Student: What is the target?

Tutor: PdeM, a ligase-associated DNA damage response endonuclease from the Bacteroidota/Chlorobiota group, or possibly one domain of it.

Student: Here is its sequence: MINDLPQIKIKDSTFIALPQKAFFWVEEFTLLLSDIHFGKTATFRAAGIAIPEGSTTDDLKRLSDAVELTNAKKIIFLGDLIHHRTGKTRLITEQLKNWIEKRPDKEFILITGNHDKSSDGISEIPQIKVVDELIIRNKFLLRHHPESQKGFFVICGHLHPAVRLRGTGHDSLRLACTHFSKNMAVLQAFGSFTGTSIIRPEPGDTVFMAHDGEVFSIKY

And here is the starting binder, a nanobody numbered sequentially along its chain: QVQLQESGGGLVQAGGSLRLSCAASAAIDSFDFIGWYRQAPGKERAAAAAAFADGSTYAADSVKGRFTISRDNAKNTVYLQMNSLKPEDTAVYYCAAMSPHAGEPNYWGQGTQVTVSS

The two are predicted to dock like this:
Amino acid sequence: MINDLPQIKIKDSTFIALPQKAFFWVEEFTLLLSDIHFGKTATFRAAGIAIPEGSTTDDLKRLSDAVELTNAKKIIFLGDLIHHRTGKTRLITEQLKNWIEKRPDKEFILITGNHDKSSDGISEIPQIKVVDELIIRNKFLLRHHPESQKGFFVICGHLHPAVRLRGTGHDSLRLACTHFSKNMAVLQAFGSFTGTSIIRPEPGDTVFMAHDGEVFSIKY
Amino acid sequence: QVQLQESGGGLVQAGGSLRLSCAASAAIDSFDFIGWYRQAPGKERAAAAAAFADGSTYAADSVKGRFTISRDNAKNTVYLQMNSLKPEDTAVYYCAAMSPHAGEPNYWGQGTQVTVSS
């Protein structure tokens, strides 16, 4: 049940960590996720590295599971939805478009930041509202890059955070995570095959790790 | 700026083995992938093997079963174990990495020569 999953309260809002590498914002009926990078396998193929097919379908299935678990009315992508550097994104774009069209009752928002970026793929999906950043409840600022803003709790992505934990024996284990600090949450990357950056949580921080279909949390 | 430095190249007889190393100035897990490309004389550079952030690996069909990529995260180093070497494996071997927001491999080593004599 969703109510048994780890959660955190920030100001007047409750955020539930999902095993699908996303968060559910209860009061806004909103699914939050970041850094899917649809089409990354095409980038690998262009670099001469043949990844087995099916990763886009697996990511879309995991996204579907999160939507059904939460019955979210709104889905917000905190940037890097489609990997723009592949040059061959048409099939990926059609898969995403078809997936969205099957959910006409849902609202879809992509936050891209303040740059003049356009994805050939995204422009073909009119159901996705594209914005630079978004303020919700006058308290939360949703943007792609992890930049603090006075007066707001910032929710963002881009960094692909990970934490180092003690592993079996005396080895350490590196796990992708979502990092909640005093004034910011940086979401775990949703997509597969994504390099990470180690963070060092401070006292009072909370991290959430979606790994192997389970969710863990650590309060510091 | 990430730096990659290869070592371990050399001359080896056909059927022999060689182990290449690539020392990176950044954590291996910070890349989408890190791996090995090779360029034989008169040929274009081609991917040989790669390690991905999720721990999975890739090897080109021409080297499957003979080359194994591995990593030592404490030393920021990836290795290419090359067994059952053939003369057609003769090439300059380049370590290459791709960062999360790049559209192509954006870090390259200087290359190390591998020569397989018949």

Where does it sit?

Tutor: Against the target's helix bearing Lys40 and Phe44, the following loop with Ile49 to Ile51, the Phe193 to Thr196 loop, Arg174 and several histidines. Every structure and binding outcome here is computed, with no experiment behind it.

Student: True or false: with tyrosine in place of Phe33 in CDR1, predicted binding falls below that of the start, our working design.

Tutor: True. Both rings rest against target Phe44 and Ile49, but binder Asp32 loses touch with Phe44. The added hydroxyl may suit this nonpolar patch poorly.

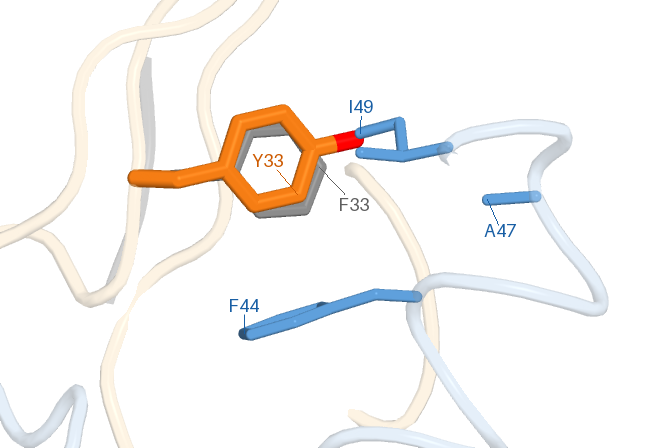
Tyrosine (orange) in place of Phe33 (gray), with target Phe44, Ala47 and Ile49 (blue). Here and below, any dashes link polar atoms that lie close in one sampled model; the description keeps to bonds found in a majority of the models.

Student: Rate glutamate in place of Asp32, serine in place of Asp54 and lysine in place of Tyr58 as positive, negative or null for predicted affinity.

Tutor: Strongly negative. The original residues meet target Lys40, Phe193 and Ile49 respectively, among others. The variant has no reliable placement, so its contacts cannot say which change is responsible.

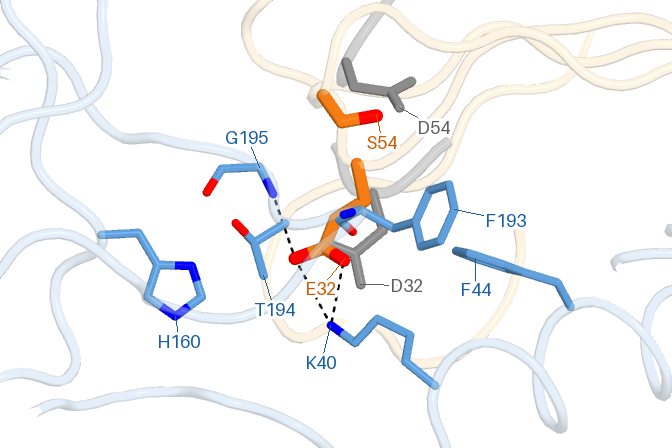
Glutamate in place of Asp32 and serine in place of Asp54, with target Lys40, Phe44 and Phe193.

Student: Rank glutamate in place of Asp29, asparagine in place of Asp54 and aspartate in place of Gly103 against the working design.

Tutor: The variant is predicted to bind more strongly and becomes the working design. In CDR3, where glycine only grazed the target, Asp103 hydrogen-bonds to target His83 and leans on Arg85. Binder Asn54 still meets target Phe193. Binder Glu29 keeps the backbone hydrogen bond to target Thr196 and touches Arg174, though without the salt bridge. No change can take sole credit.

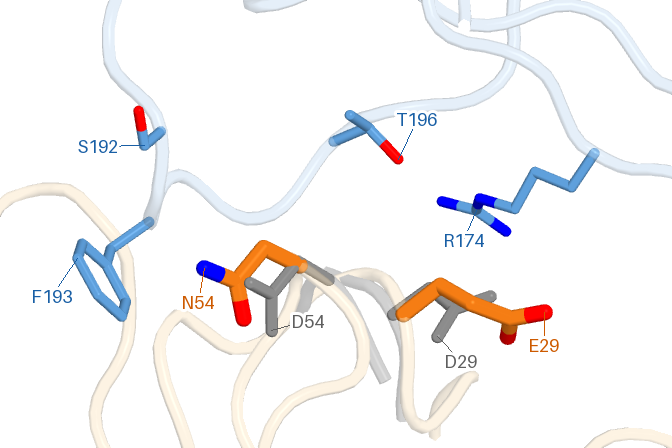
Glutamate in place of Asp29 and asparagine in place of Asp54, with target Arg174, Phe193 and Thr196.

Student: How would predicted binding shift with threonine in place of Asp32, isoleucine in place of Phe33 and leucine in place of Asn54?

Tutor: It is expected to weaken sharply. The changes remove a salt bridge to target Lys40 and alter the side chains facing Phe44 and Phe193, but the model settles on no dependable arrangement to explain the loss.

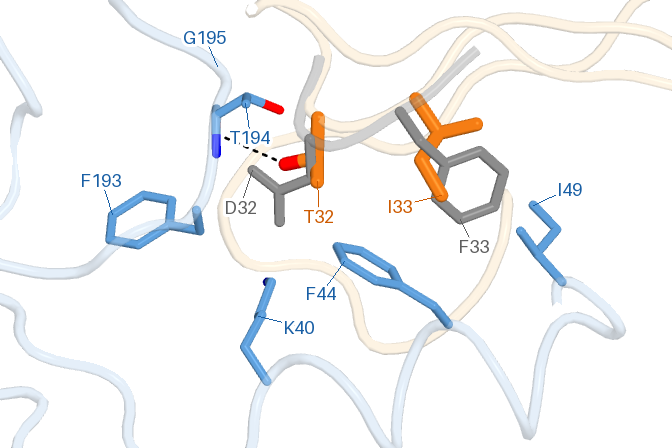
Threonine in place of Asp32 and isoleucine in place of Phe33, with target Lys40, Phe44 and Ile49.

Student: True or false: aspartate in place of Ser30, methionine in place of Phe33 and valine in place of Ile34 lower predicted binding.

Tutor: False; it is about the same. Binder Asp30 gains a salt bridge to target Arg174, while Met33 keeps target Ile49 but loses Phe44. Position 34 has no lasting target contact either way. Gain and loss may cancel, and the working design stays.

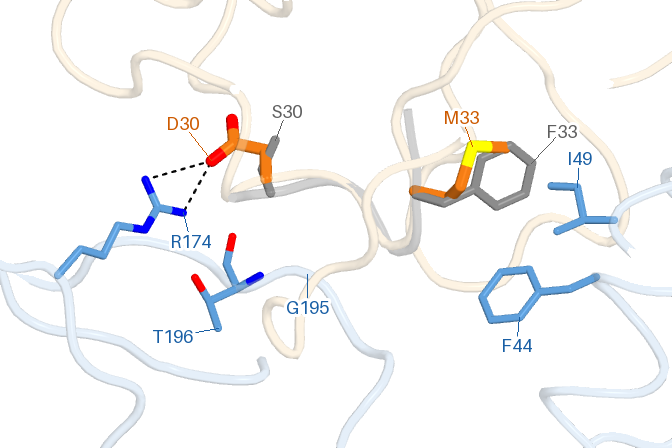
Methionine in place of Phe33 and aspartate in place of Ser30, with target Phe44, Ile49 and Arg174.

Student: How do you rate glutamate in place of Pro105?

Tutor: Negative for affinity, by the prediction. Proline sits against target Ala47, whereas glutamate finds no steady partner. Binder Ala102 and Asp103 lose contacts with target His83 and Arg85 respectively, despite new hydrogen bonds elsewhere. Proline's rigid ring may help shape CDR3.

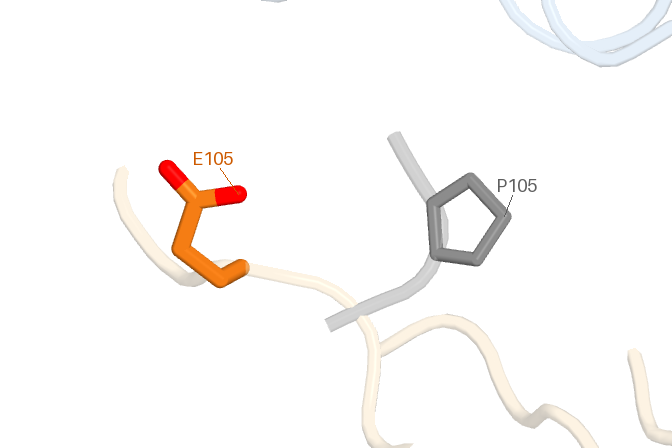
Glutamate in place of Pro105, with the old binder laid onto the new pose and no target residue near enough to draw.

Student: Which is predicted to bind more strongly, the working design or a variant with glutamate in place of Asp32, tyrosine in place of Phe52 and threonine in place of Asn54?

Tutor: The working design, by a wide predicted margin. Binder Glu32 still touches target Lys40 but loses the salt bridge and Phe44. Binder Tyr52 trades target Ile51 for Pro52 and hydrogen-bonds to Ala50's backbone, while Thr54 keeps target Phe193. Glutamate may be too long here, though it is not tested alone.

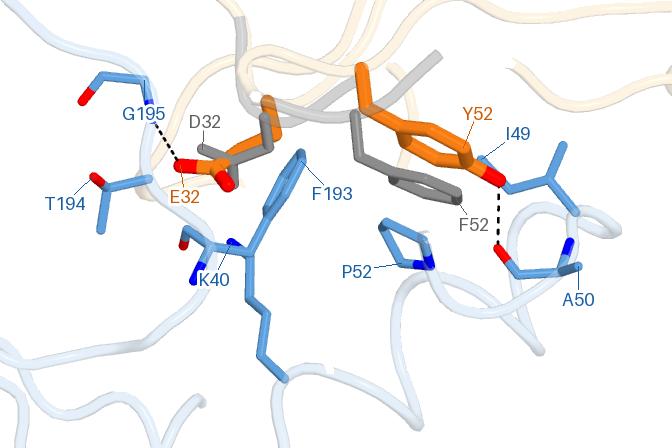
Glutamate in place of Asp32 and tyrosine in place of Phe52, with target Lys40, Ala50 and Pro52.

Student: What would asparagine in place of Asp32 do to binding?

Tutor: The prediction is that it weakens. Asparagine keeps target Phe44 and the hydrogen bond to Gly195's backbone, but loses Lys40. Binder Met98 also leaves target Thr43. Since the two side chains are nearly the same shape, the missing charge is the likely cause.

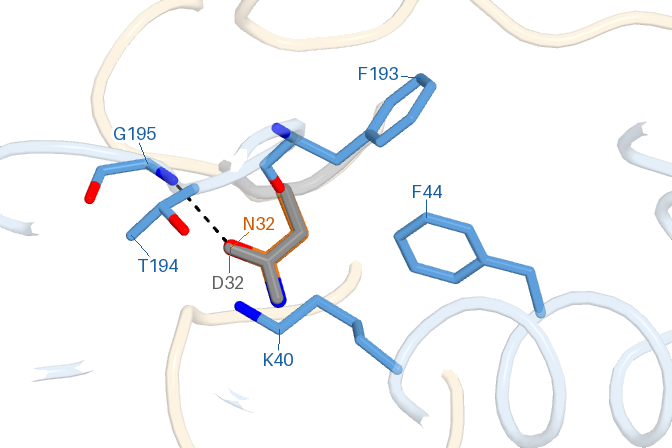
Asparagine in place of Asp32, with target Lys40, Phe44 and Gly195.

Student: True or false: glutamate in place of Ser30, histidine in place of Tyr58 and asparagine in place of Asp103 reduce predicted binding.

Tutor: False; it holds about level, and nothing is carried forward. Binder position 30 still only brushes the target. Binder His58 shifts from target Ile49 toward Ile51 and hydrogen-bonds to Ala50's backbone. Binder Asn103 exchanges target His83 and Arg85 for His84, so alternative polar contacts seem acceptable there.

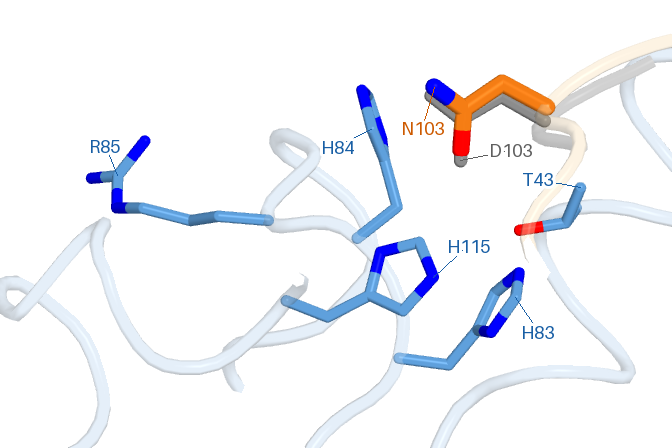
Asparagine in place of Asp103, with target His83, His84 and Arg85.

Student: Rate glutamine in place of Ser30, methionine in place of Phe52 and histidine in place of Ala53.

Tutor: Null for predicted affinity, so the working design stands. Binder Gln30 stays peripheral, and Met52 keeps the ring's partners, target Phe44, Ile49, Ile51 and Phe193. Binder His53 lies along target Thr194 to Thr196 and hydrogen-bonds to Thr194's backbone, without evident net benefit.

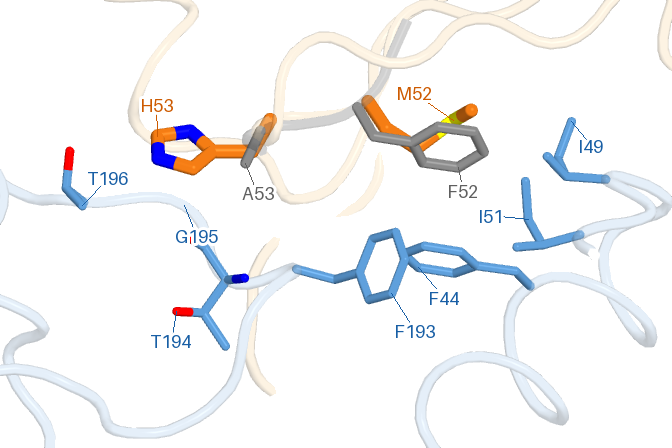
Methionine in place of Phe52 and histidine in place of Ala53, with target Phe44, Ile51 and Thr194.

Student: Rank tryptophan in place of Tyr58, in CDR2, against the working design.

Tutor: The variant appears stronger in the model and is carried forward. Tryptophan keeps target Ile49 and Ala50 and adds a hydrogen bond to Ala50's backbone, although binder Asp103 slips off target Arg85. The broader ring may cover this nonpolar loop better. Histidine also bonded to that backbone with no overall gain, so the bond alone may not suffice.

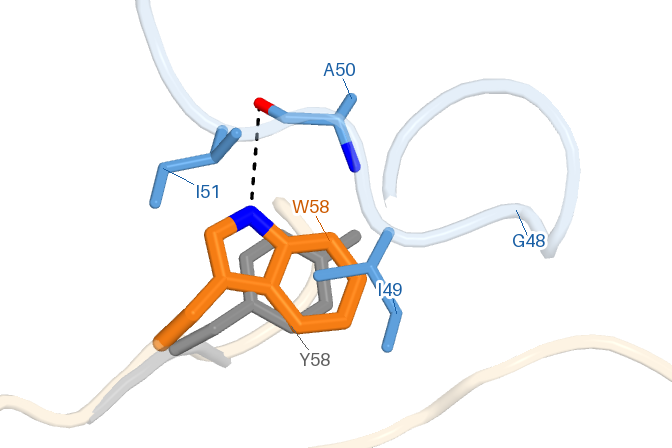
Tryptophan in place of Tyr58, with target Gly48, Ile49, Ala50 and Ile51.

Student: How would binding shift with isoleucine in place of Phe52?

Tutor: It is predicted to strengthen, making this the working design. Isoleucine keeps target Phe44 and Ile51 but gives up Ile49 and Phe193. Binder Phe33 now reaches target Ala47, binder Ala47 meets target Gly48, and binder Asp103 regains target Arg85, while Trp58 loses its packing against target Ala50. A compact, branched side chain may let its neighbors settle closer.

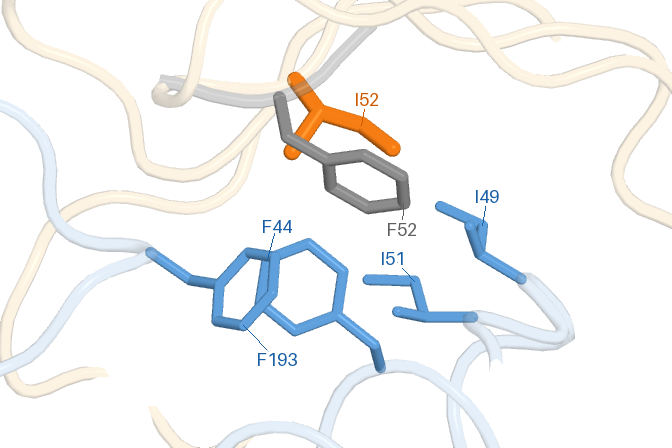
Isoleucine in place of Phe52, with target Phe44, Ile49, Ile51 and Phe193.

Student: True or false: serine in place of Ala102 costs predicted affinity.

Tutor: False; the two look equivalent, and alanine stays. Its backbone hydrogen-bonds to target His83, whereas serine only skims His83 and Thr43. That bond seems dispensable.

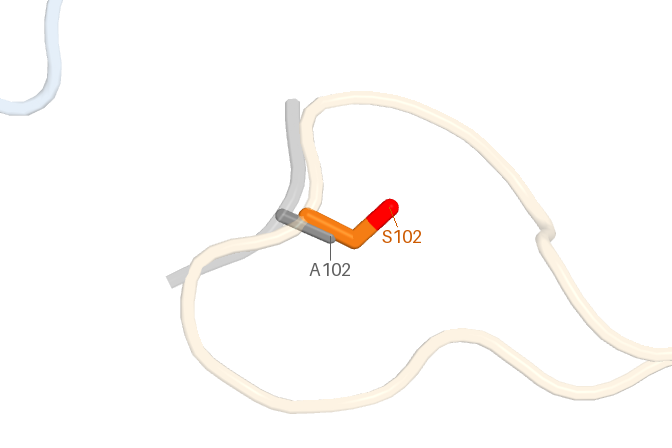
Serine in place of Ala102, with no target residue near enough to draw.

Student: Is serine in place of Asp32 positive, negative or null?

Tutor: Negative for predicted affinity. Serine keeps target Phe44 and hydrogen-bonds to Lys40 and Phe193's backbone, but the salt bridge and the bond to Gly195 are gone. A neutral hydroxyl seems a poor substitute for the carboxylate.

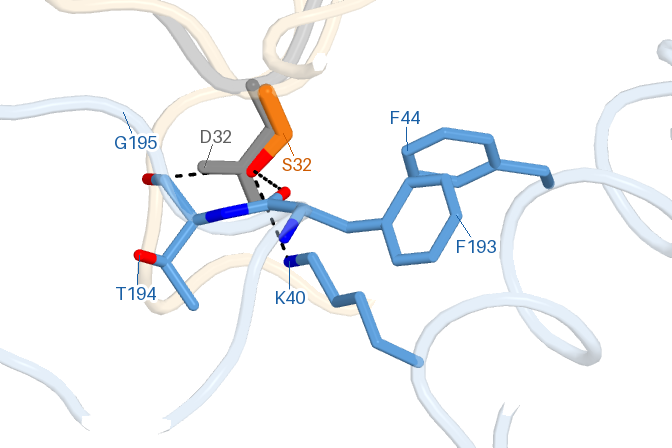
Serine in place of Asp32, with target Lys40, Phe44, Phe193 and Gly195.

Student: How does glycine in place of Asp32 rank?

Tutor: The working design is predicted to bind far more strongly. Glycine makes only glancing contact, and new bonds from the backbones of binder Pro100 and Ala102 to target Lys40 do not compensate. It probably fares worse than asparagine or serine because it also surrenders their side-chain hydrogen bonds and packing.

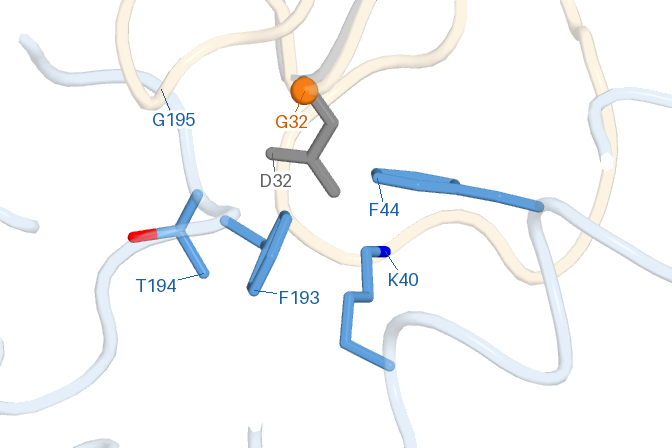
Glycine in place of Asp32, with target Lys40, Phe44 and Gly195.

Student: How would binding respond to methionine in place of Asp103?

Tutor: It is not expected to shift, so aspartate stays. Methionine lies against target His83, giving up the hydrogen bond to it and the contact with Arg85. Charge seems optional at this position.

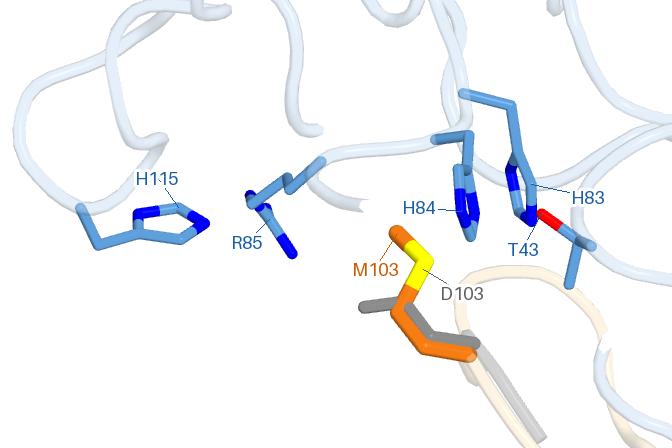
Methionine in place of Asp103, with target His83, His84 and Arg85.

Student: True or false: tyrosine in place of Asp32, valine in place of Ile52 and arginine in place of Pro100 lower predicted binding.

Tutor: True, and steeply. Binder Tyr32 touches target Lys40 and Phe44 but loses the salt bridge and the bond to Gly195. Binder Val52 trades target Phe44 for Phe193, and Arg100 leaves target Gly195 for Leu159 and His160. The loss fits the other position 32 variants, though any of these changes could contribute.

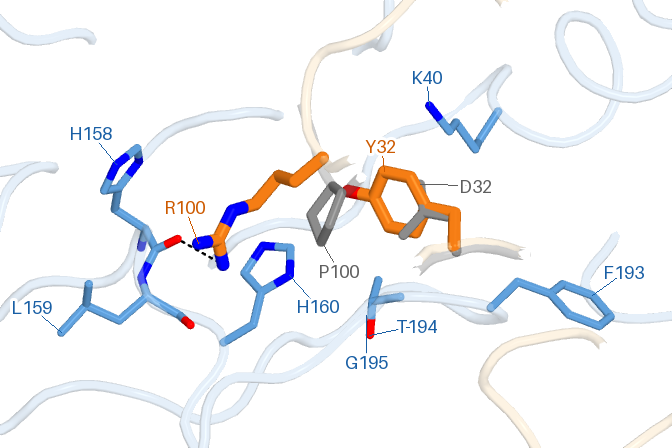
Tyrosine in place of Asp32 and arginine in place of Pro100, with target Lys40, Leu159 and His160.

Student: Which design is best overall?

Tutor: The one carrying Glu29, Ile52, Asn54, Trp58 and Asp103. It is predicted to bind far better than the start, with a confidently modelled interface.

Its sequence is: QVQLQESGGGLVQAGGSLRLSCAASAAIESFDFIGWYRQAPGKERAAAAAAIANGSTWAADSVKGRFTISRDNAKNTVYLQMNSLKPEDTAVYYCAAMSPHADEPNYWGQGTQVTVSS

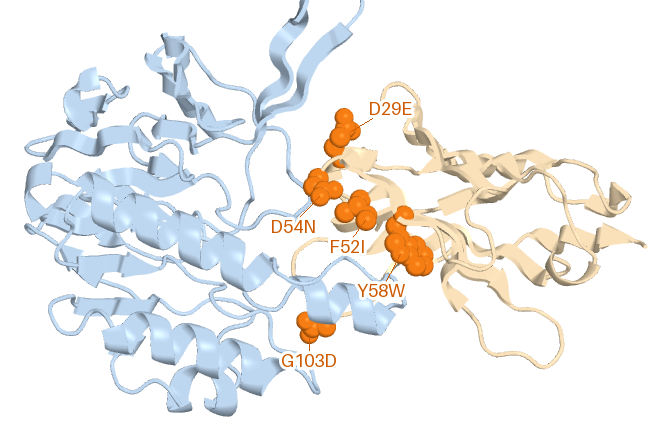
The final complex, with the target pale blue, the binder pale orange and side chains that differ from the start as orange spheres.

Student: What does this target want from a binder?

Tutor: Most clearly, the predictions favor aspartate at binder position 32, pairing with target Lys40 and hydrogen-bonding to Gly195's backbone. Every variant replacing it fares worse. They also favor nonpolar cover for target Phe44, Ile49 and Ile51: phenylalanine at binder position 33, compact isoleucine at 52 and broad tryptophan at 58, with proline at 105 against target Ala47.

In the final model, binder Glu29 forms a salt bridge with target Arg174, and binder His101 hydrogen-bonds to target Asp80 and His158's backbone, though neither is tested alone. Binder positions 30, 102 and 103 look tolerant. The predictions argue against losing the short, charged side chain at 32, adding a hydroxyl to the ring at 33, or putting glutamate at 105.